A threonine near the start of a helix, flanked by a largely nonpolar surface, marked the binding site on the target, a DUF222 domain-containing protein from Gordonia. All structures and outcomes described here were computed predictions, and binding was never measured.

Target sequence: MTNVELPDNPLDLVRLQDEVAQKLAAVSLAGLSDRELLVASEVNERSNRRGVGVDARLFAEVSQRGAYRLAGSQMPGKYLEGQLRLSARARKQRTDAALSLSSLVAFSGEPLEPILPATATAVADGDLSLDHVAEIVDVIDAIP

Starting minibinder, 88 residues: SIDELLKKEDEKTLKILGEDLQKKAKKMKEEAKKNPKIKDLLTVGFSDNPSSDPDEAAEEYVKDLKDFKIKEVYMRKAGLIIIFLERI

The predicted pose of the binder on its target:
Amino acid sequence: MTNVELPDNPLDLVRLQDEVAQKLAAVSLAGLSDRELLVASEVNERSNRRGVGVDARLFAEVSQRGAYRLAGSQMPGKYLEGQLRLSARARKQRTDAALSLSSLVAFSGEPLEPILPATATAVADGDLSLDHVAEIVDVIDAIP
Amino acid sequence: SIDELLKKEDEKTLKILGEDLQKKAKKMKEEAKKNPKIKDLLTVGFSDNPSSDPDEAAEEYVKDLKDFKIKEVYMRKAGLIIIFLERI
Repeated sequence: MTNVELPDNPLDLVRLQDEVAQKLAAVSLAGLSDRELLVASEVNERSNRRGVGVDARLFAEVSQRGAYRLAGSQMPGKYLEGQLRLSARARKQRTDAALSLSSLVAFSGEPLEPILPATATAVADGDLSLDHVAEIVDVIDAIP
Repeated sequence: SIDELLKKEDEKTLKILGEDLQKKAKKMKEEAKKNPKIKDLLTVGFSDNPSSDPDEAAEEYVKDLKDFKIKEVYMRKAGLIIIFLERI
């Protein structure tokens, strides 16, 4: 067994993740024991949940830099709708997650703590789905 | 309502939510010490006995906050207690 060498470039990492996902979508599951199948389900769920944090960081950067304009969108929400084709519900969830979980950069260049640091940590650890984050945000927003 | 939103959540989610609420409450308390014009305060904790009387649990959490009175108390799974206060 050899260690997997991962690139440091974030675009290369996202492309590699997609290559793994394409392969995984094509492979047969028939060779897995029942125990292995349950492990695969749990590992895959945790991986998807870490992706919530990655999605939040990506959209926060796209929004903060105005990068959506390069794609022809006038507003960040139009980018999610037009380029990523997210439903209205998904756009709200992804926007709320980006605002709540991402680290902002202070004028000095120093990273700021996320608005919801415990939630951000839990997402990074693969412990919360996007639906869980949306529920947390709803409670936080309901407090005056 | 916040009451209805809190009823939806499982224990693990409530614990994570409670941690972020405690940070918010601590920040509000620090600001209220510096600014007497701030009338609203939040206290958030985790009770060891979630079936206890919410009013008694709330009074214990706020016994040192003599300038504030309790407005509302919410108690949920995982022992999460959320106490809204108003300056007297």

That threonine, Thr119, formed hydrogen bonds with binder Asp20, as did the backbone of target Ala118. Binder Ile16 lay against the same helix, while Leu5, Leu6 and Leu17 shared a patch formed by target Ile136, Val139 and Ile140. Throughout, residues numbered above 100 belong to the target and the rest to the binder. Each mutant was compared with the reference, the best design up to that point.

I16V with S51D was expected to make little difference. The shorter valine kept Ala118, Thr119 and Ala122 but no longer reached Leu128. Loop position 51 had no stable target contact in either form, and the starting design remained the reference.

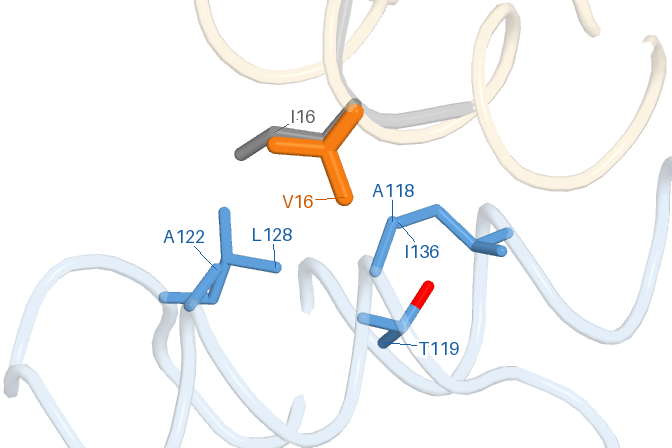
I16V beside target Ala118, Ala122 and Leu128, with the old side chain gray, the new one orange and target residues blue. These views use one predicted model apiece and draw its polar contacts as dashes; the text counts only contacts that most of the models share.

L5N with D20M was expected to hurt severely. Leu5 had rested on Asp138 and Val139, and methionine could not reproduce the hydrogen bonds of Asp20. The mutant could not be placed reliably on the target, and either loss may have been responsible.

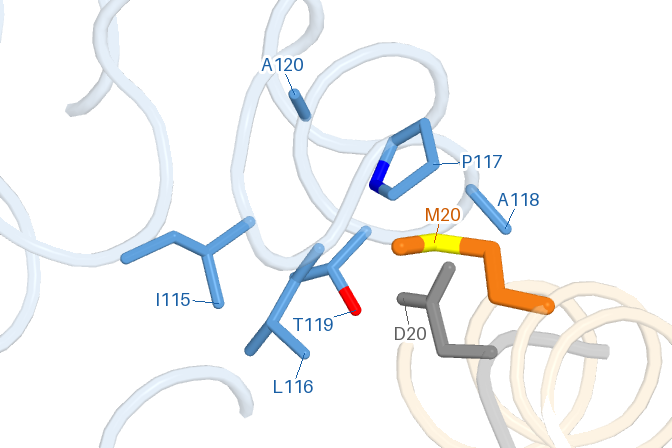
D20M overlaid on the reference pose, near target Leu116, Ala118 and Thr119.

Pairing I16L with K23Q was expected to hurt. Leucine lost the Thr119 contact of isoleucine, while glutamine still met Pro117. Elsewhere, Leu17 left Ile136 and Leu21 gained Ile143, so the altered branching at position 16 may have shifted the helix.

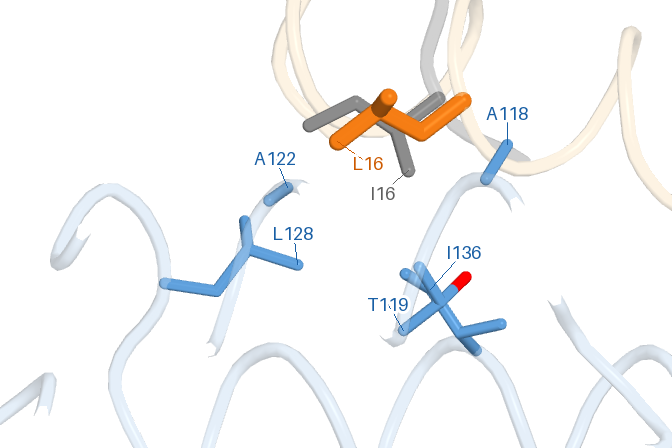
I16L among target Ala118, Thr119, Ala122 and Leu128.

The mutant carrying L17R and E19Y was expected to hurt binding greatly. Leu17 had nestled against Ile136, Val139 and Ile140, and Glu19 against Ala118. No dependable binding mode emerged, plausibly because arginine brought a charge into a hydrophobic patch.

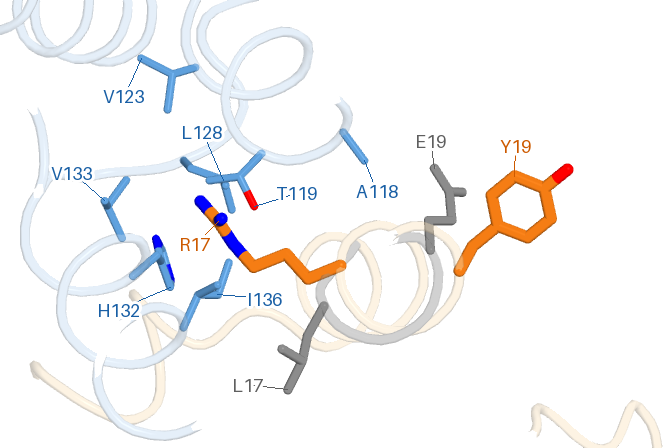
L17R and E19Y overlaid on the reference pose, near target Ala118, Leu128, His132 and Ile136.

Together, L5I and F84V were expected to hurt badly. The edits reshaped the side chain facing Asp138 and Val139 and removed the ring that had touched Ile143. Both positions stayed hydrophobic, which suggested that shape mattered, but the complex was too uncertain to show how.

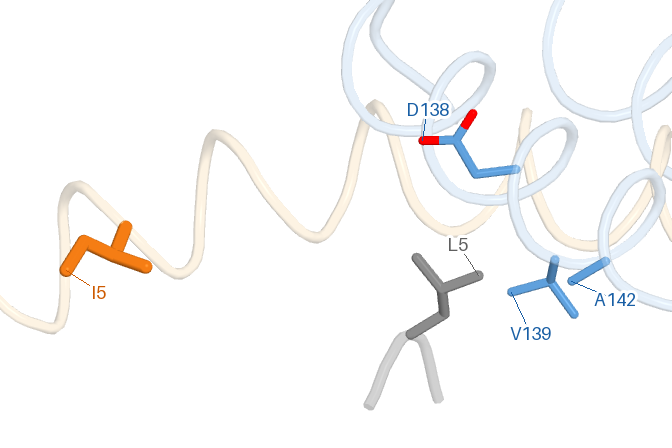
L5I overlaid on the reference pose, beside target Asp138, Val139 and Ala142.

L17R with K23V was expected to hurt severely. Leu17 had covered the hydrophobic patch and Lys23 had touched Pro117, but the mutant found no convincing position. A similar result with different partner edits pointed to Arg17 as the likely cause.

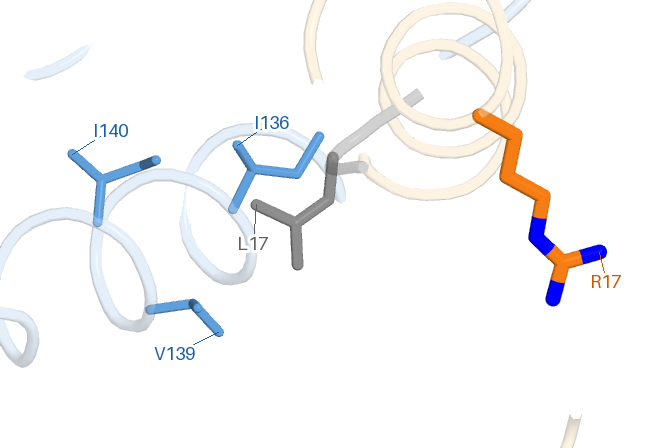
L17R overlaid on the reference pose, facing target Ile136, Val139 and Ile140.

Combining L6M and D20N was expected to hurt substantially. Asparagine retained hydrogen bonds to the Ala118 backbone and Thr119 side chain but lost the Thr119 backbone. A carboxylate probably suited this spot better, since the start of a helix exposes backbone NH groups. However, Met6 also lost Val139, Leu5 left Asp138 and Glu9 left Glu135, while Leu42 gained Ile143, so the cost could not be assigned to one edit.

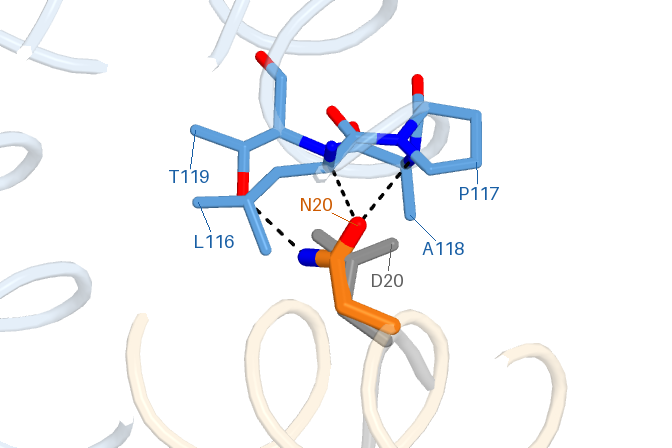
D20N beside target Leu116, Ala118 and Thr119.

D10H and D20F were expected to hurt greatly. Asp10 had only grazed His132, whereas Asp20 had made hydrogen bonds that a phenyl ring cannot. D20F was therefore the likelier cause, though no trustworthy complex was obtained.

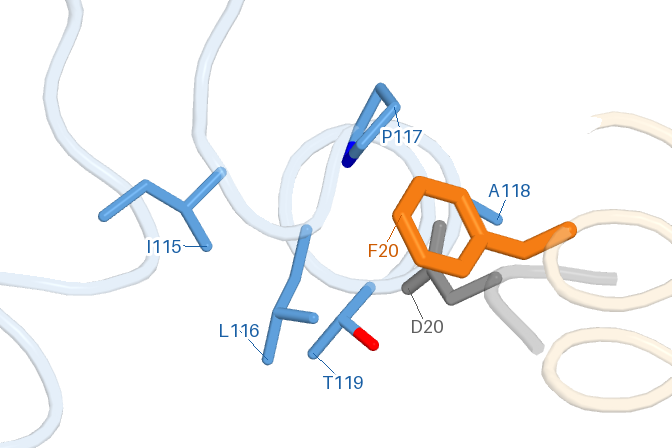
D20F overlaid on the reference pose, near target Leu116, Ala118 and Thr119.

With L6F and D20S, the edits were expected to hurt severely. The binder's placement was unresolved. Serine may have been too short to replace aspartate at Ala118 and Thr119, and phenylalanine may have fitted Val139 less well than leucine.

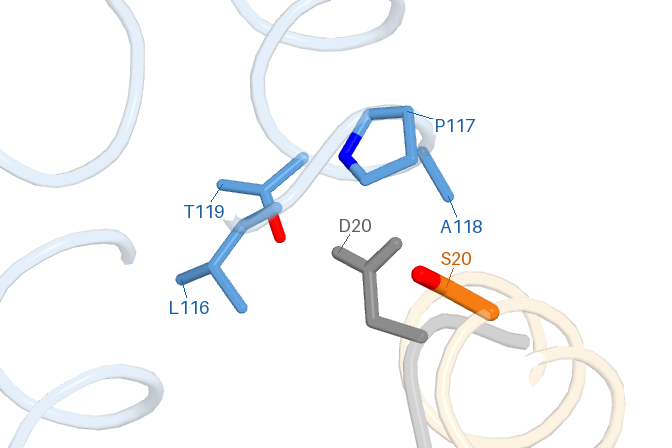
D20S overlaid on the reference pose, beside target Ala118 and Thr119.

E9M with I16V was expected to help. Glu9 had sat close to the like charge of Glu135; methionine kept that contact without the repulsion and also reached Ile136. Val16 now held all the partners of isoleucine and added Ile136. The earlier neutral result with I16V suggested a larger role for Met9, although neither edit was tested alone. Both were carried forward in the new reference.

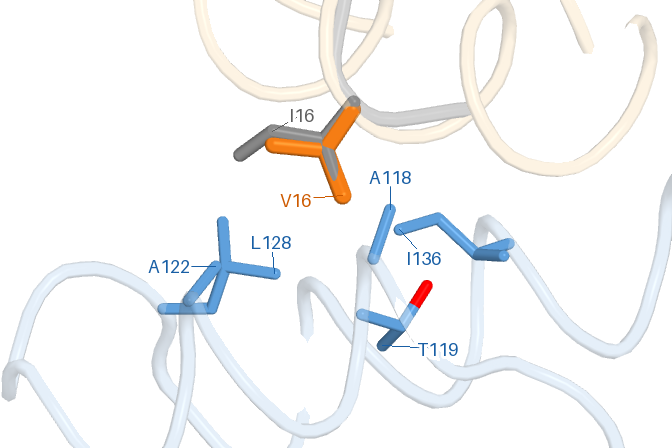
I16V among target Ala118, Ala122, Leu128 and Ile136.

Against this reference, L5V with M9R was expected to hurt badly. Arginine formed a salt bridge with Glu135 but gave up Ile136, and Val5 exchanged Asp138 for Glu135. Val16 also lost Ile136 and Leu6 lost Val139. The charge pair and new contacts from Glu19 and Leu42 apparently did not offset the lost hydrophobic packing.

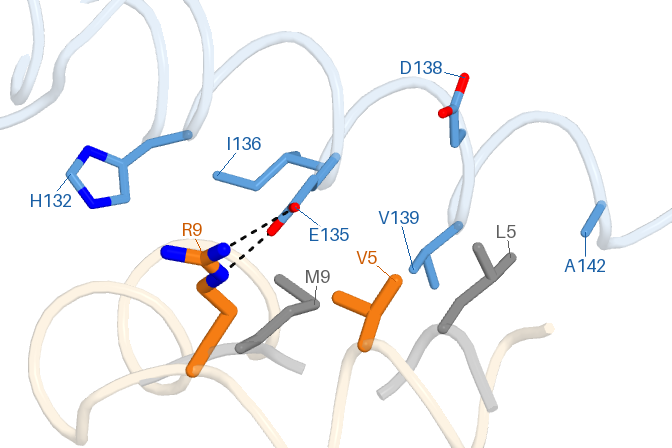
L5V and M9R near target Glu135, Ile136, Asp138 and Val139.

The pair M9F and D20S was expected to hurt substantially. Phenylalanine kept the partners of methionine and added Val139, but serine retained only a hydrogen bond to the Thr119 side chain. Leu6, Val16 and Leu17 each lost packing, while new contacts included a salt bridge from Lys23 to Glu113. Loss of the backbone hydrogen bonds may have let the binder slip.

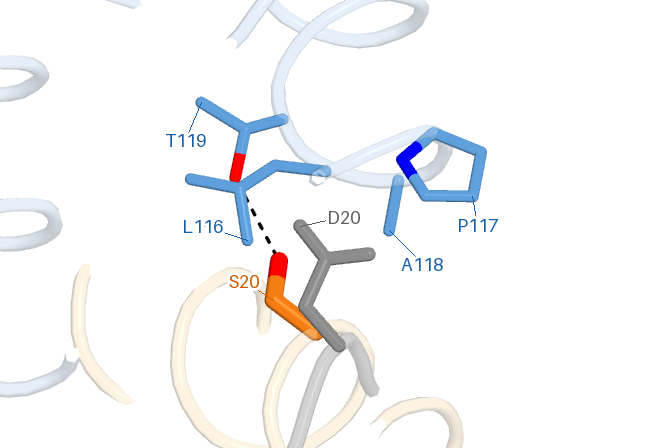
D20S beside target Leu116, Ala118 and Thr119.

M9H with K24I was expected to hurt. Histidine touched Glu135 alone, and Val16 also lost Ile136. Ile24, replacing a lysine that had brushed Ile143, reached Ile140, but Leu17 lost that same residue. Poorer coverage of the target's isoleucines was a plausible explanation.

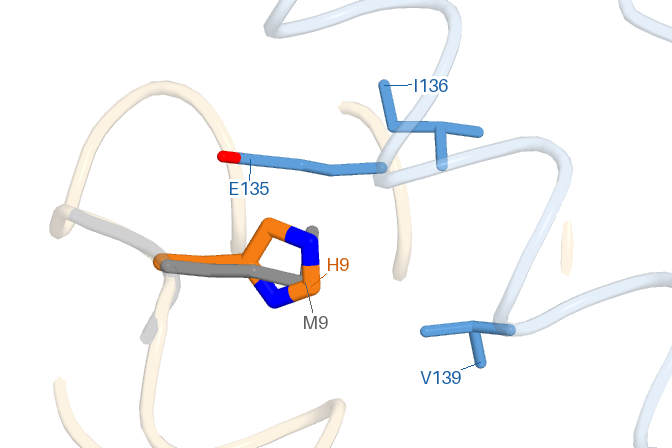
M9H near target Glu135, Ile136 and Val139.

L5Y and K27A were expected neither to help nor to hurt. Tyrosine kept Asp138 and Val139 and extended to Ala142, while position 27 stayed off the target. The salt bridge from Lys12 to Asp127 disappeared, perhaps cancelling any gain. Neither edit was retained.

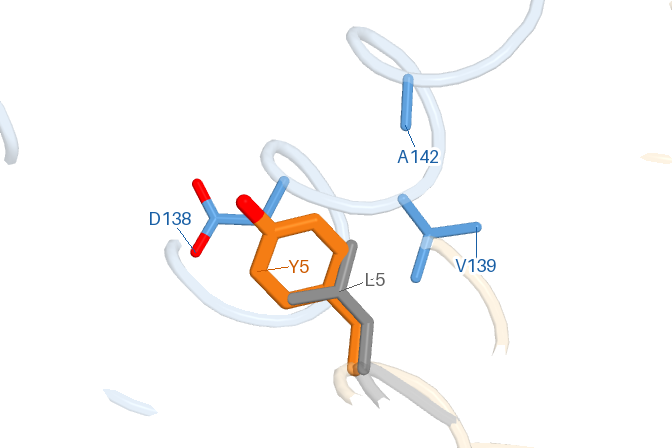
L5Y against target Asp138, Val139 and Ala142.

For M9L with K12N, little change was expected. Leucine kept Glu135 but not Ile136, and asparagine abandoned the salt bridge to Asp127, while Glu19 settled against Ala118. That bridge thus appeared dispensable. Unlike in the Arg9 and His9 mutants, Val16 still reached Ile136, which may explain the tolerance. The reference was unchanged.

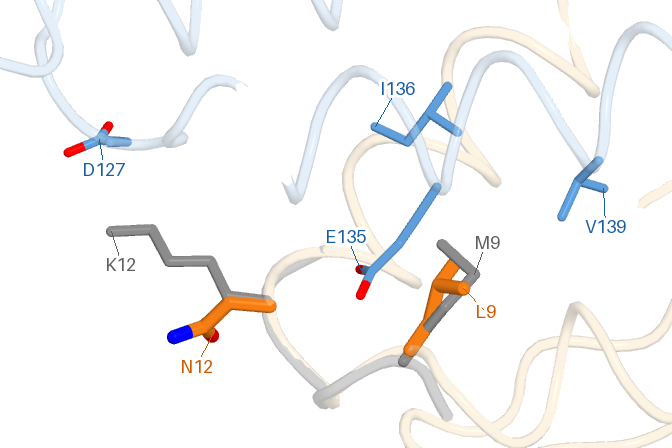
M9L and K12N near target Asp127, Glu135 and Ile136.

L17P with K23T was expected to hurt severely. The edits replaced the leucine on the hydrophobic patch and the lysine on Pro117, and no reliable complex resulted. Proline offers less nonpolar surface and lacks a backbone NH, so it probably disturbed both the packing and the binder's second helix.

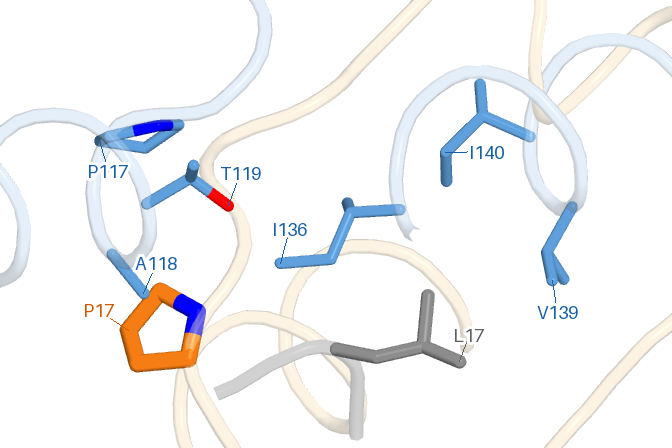
L17P overlaid on the reference pose, near target Ile136, Val139 and Ile140.

V16I with E19R was expected to be roughly neutral. Isoleucine lost Ile136 but kept the other partners of valine, and arginine leaned on Ala118, which glutamate had only skimmed. Position 16 again seemed to accept either β-branched residue, and the reference stood.

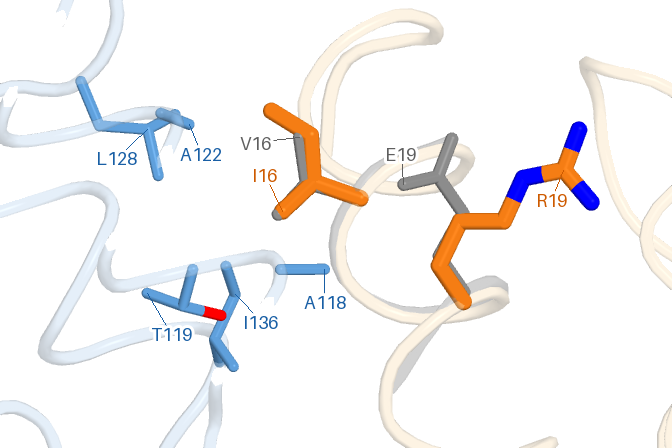
V16I and E19R beside target Ala118, Leu128 and Ile136.

R76S with F84I was expected to help. Position 76 made no lasting target contact before or after. Ile84 met Pro144, at the end of the target chain, where phenylalanine had met Ile143, and Leu21 now reached Ile143. The smaller side chain may have allowed a closer fit, although an indirect effect of R76S could not be excluded. Both edits were kept.

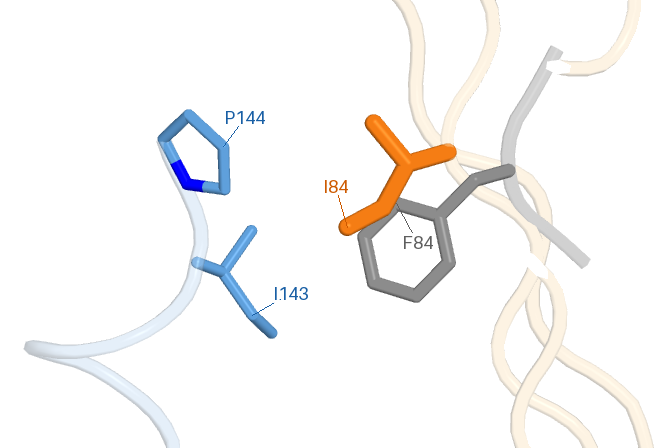
F84I beside target Ile143 and Pro144.

The best design combined E9M, I16V, R76S and F84I, which together were expected to help greatly relative to the start. Its interface was predicted with confidence.

Final sequence: SIDELLKKMDEKTLKVLGEDLQKKAKKMKEEAKKNPKIKDLLTVGFSDNPSSDPDEAAEEYVKDLKDFKIKEVYMSKAGLIIIILERI

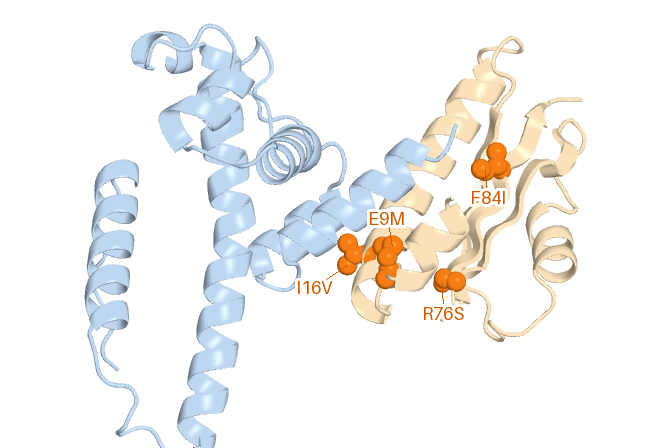
The final complex, with the target pale blue, the binder pale orange and side chains that differ from the start as orange spheres.

Overall, the predictions favored a polar anchor next to a broad hydrophobic face, although paired edits left each position's role an inference. The anchor was Asp20, hydrogen-bonded to target Ala118 and Thr119. The face called for Leu17 on Ile136, Val139 and Ile140, valine or isoleucine at position 16, and methionine or leucine at position 9 beside Glu135. Leucine or tyrosine at position 5 and Leu6 covered Val139, while Leu21 and Ile84 covered Ile143 and Pro144. Salt bridges appeared to add little. The predictions argued against replacing Asp20, even with asparagine, and against arginine or proline at position 17, asparagine or β-branched residues at position 5, and charged residues or histidine at position 9.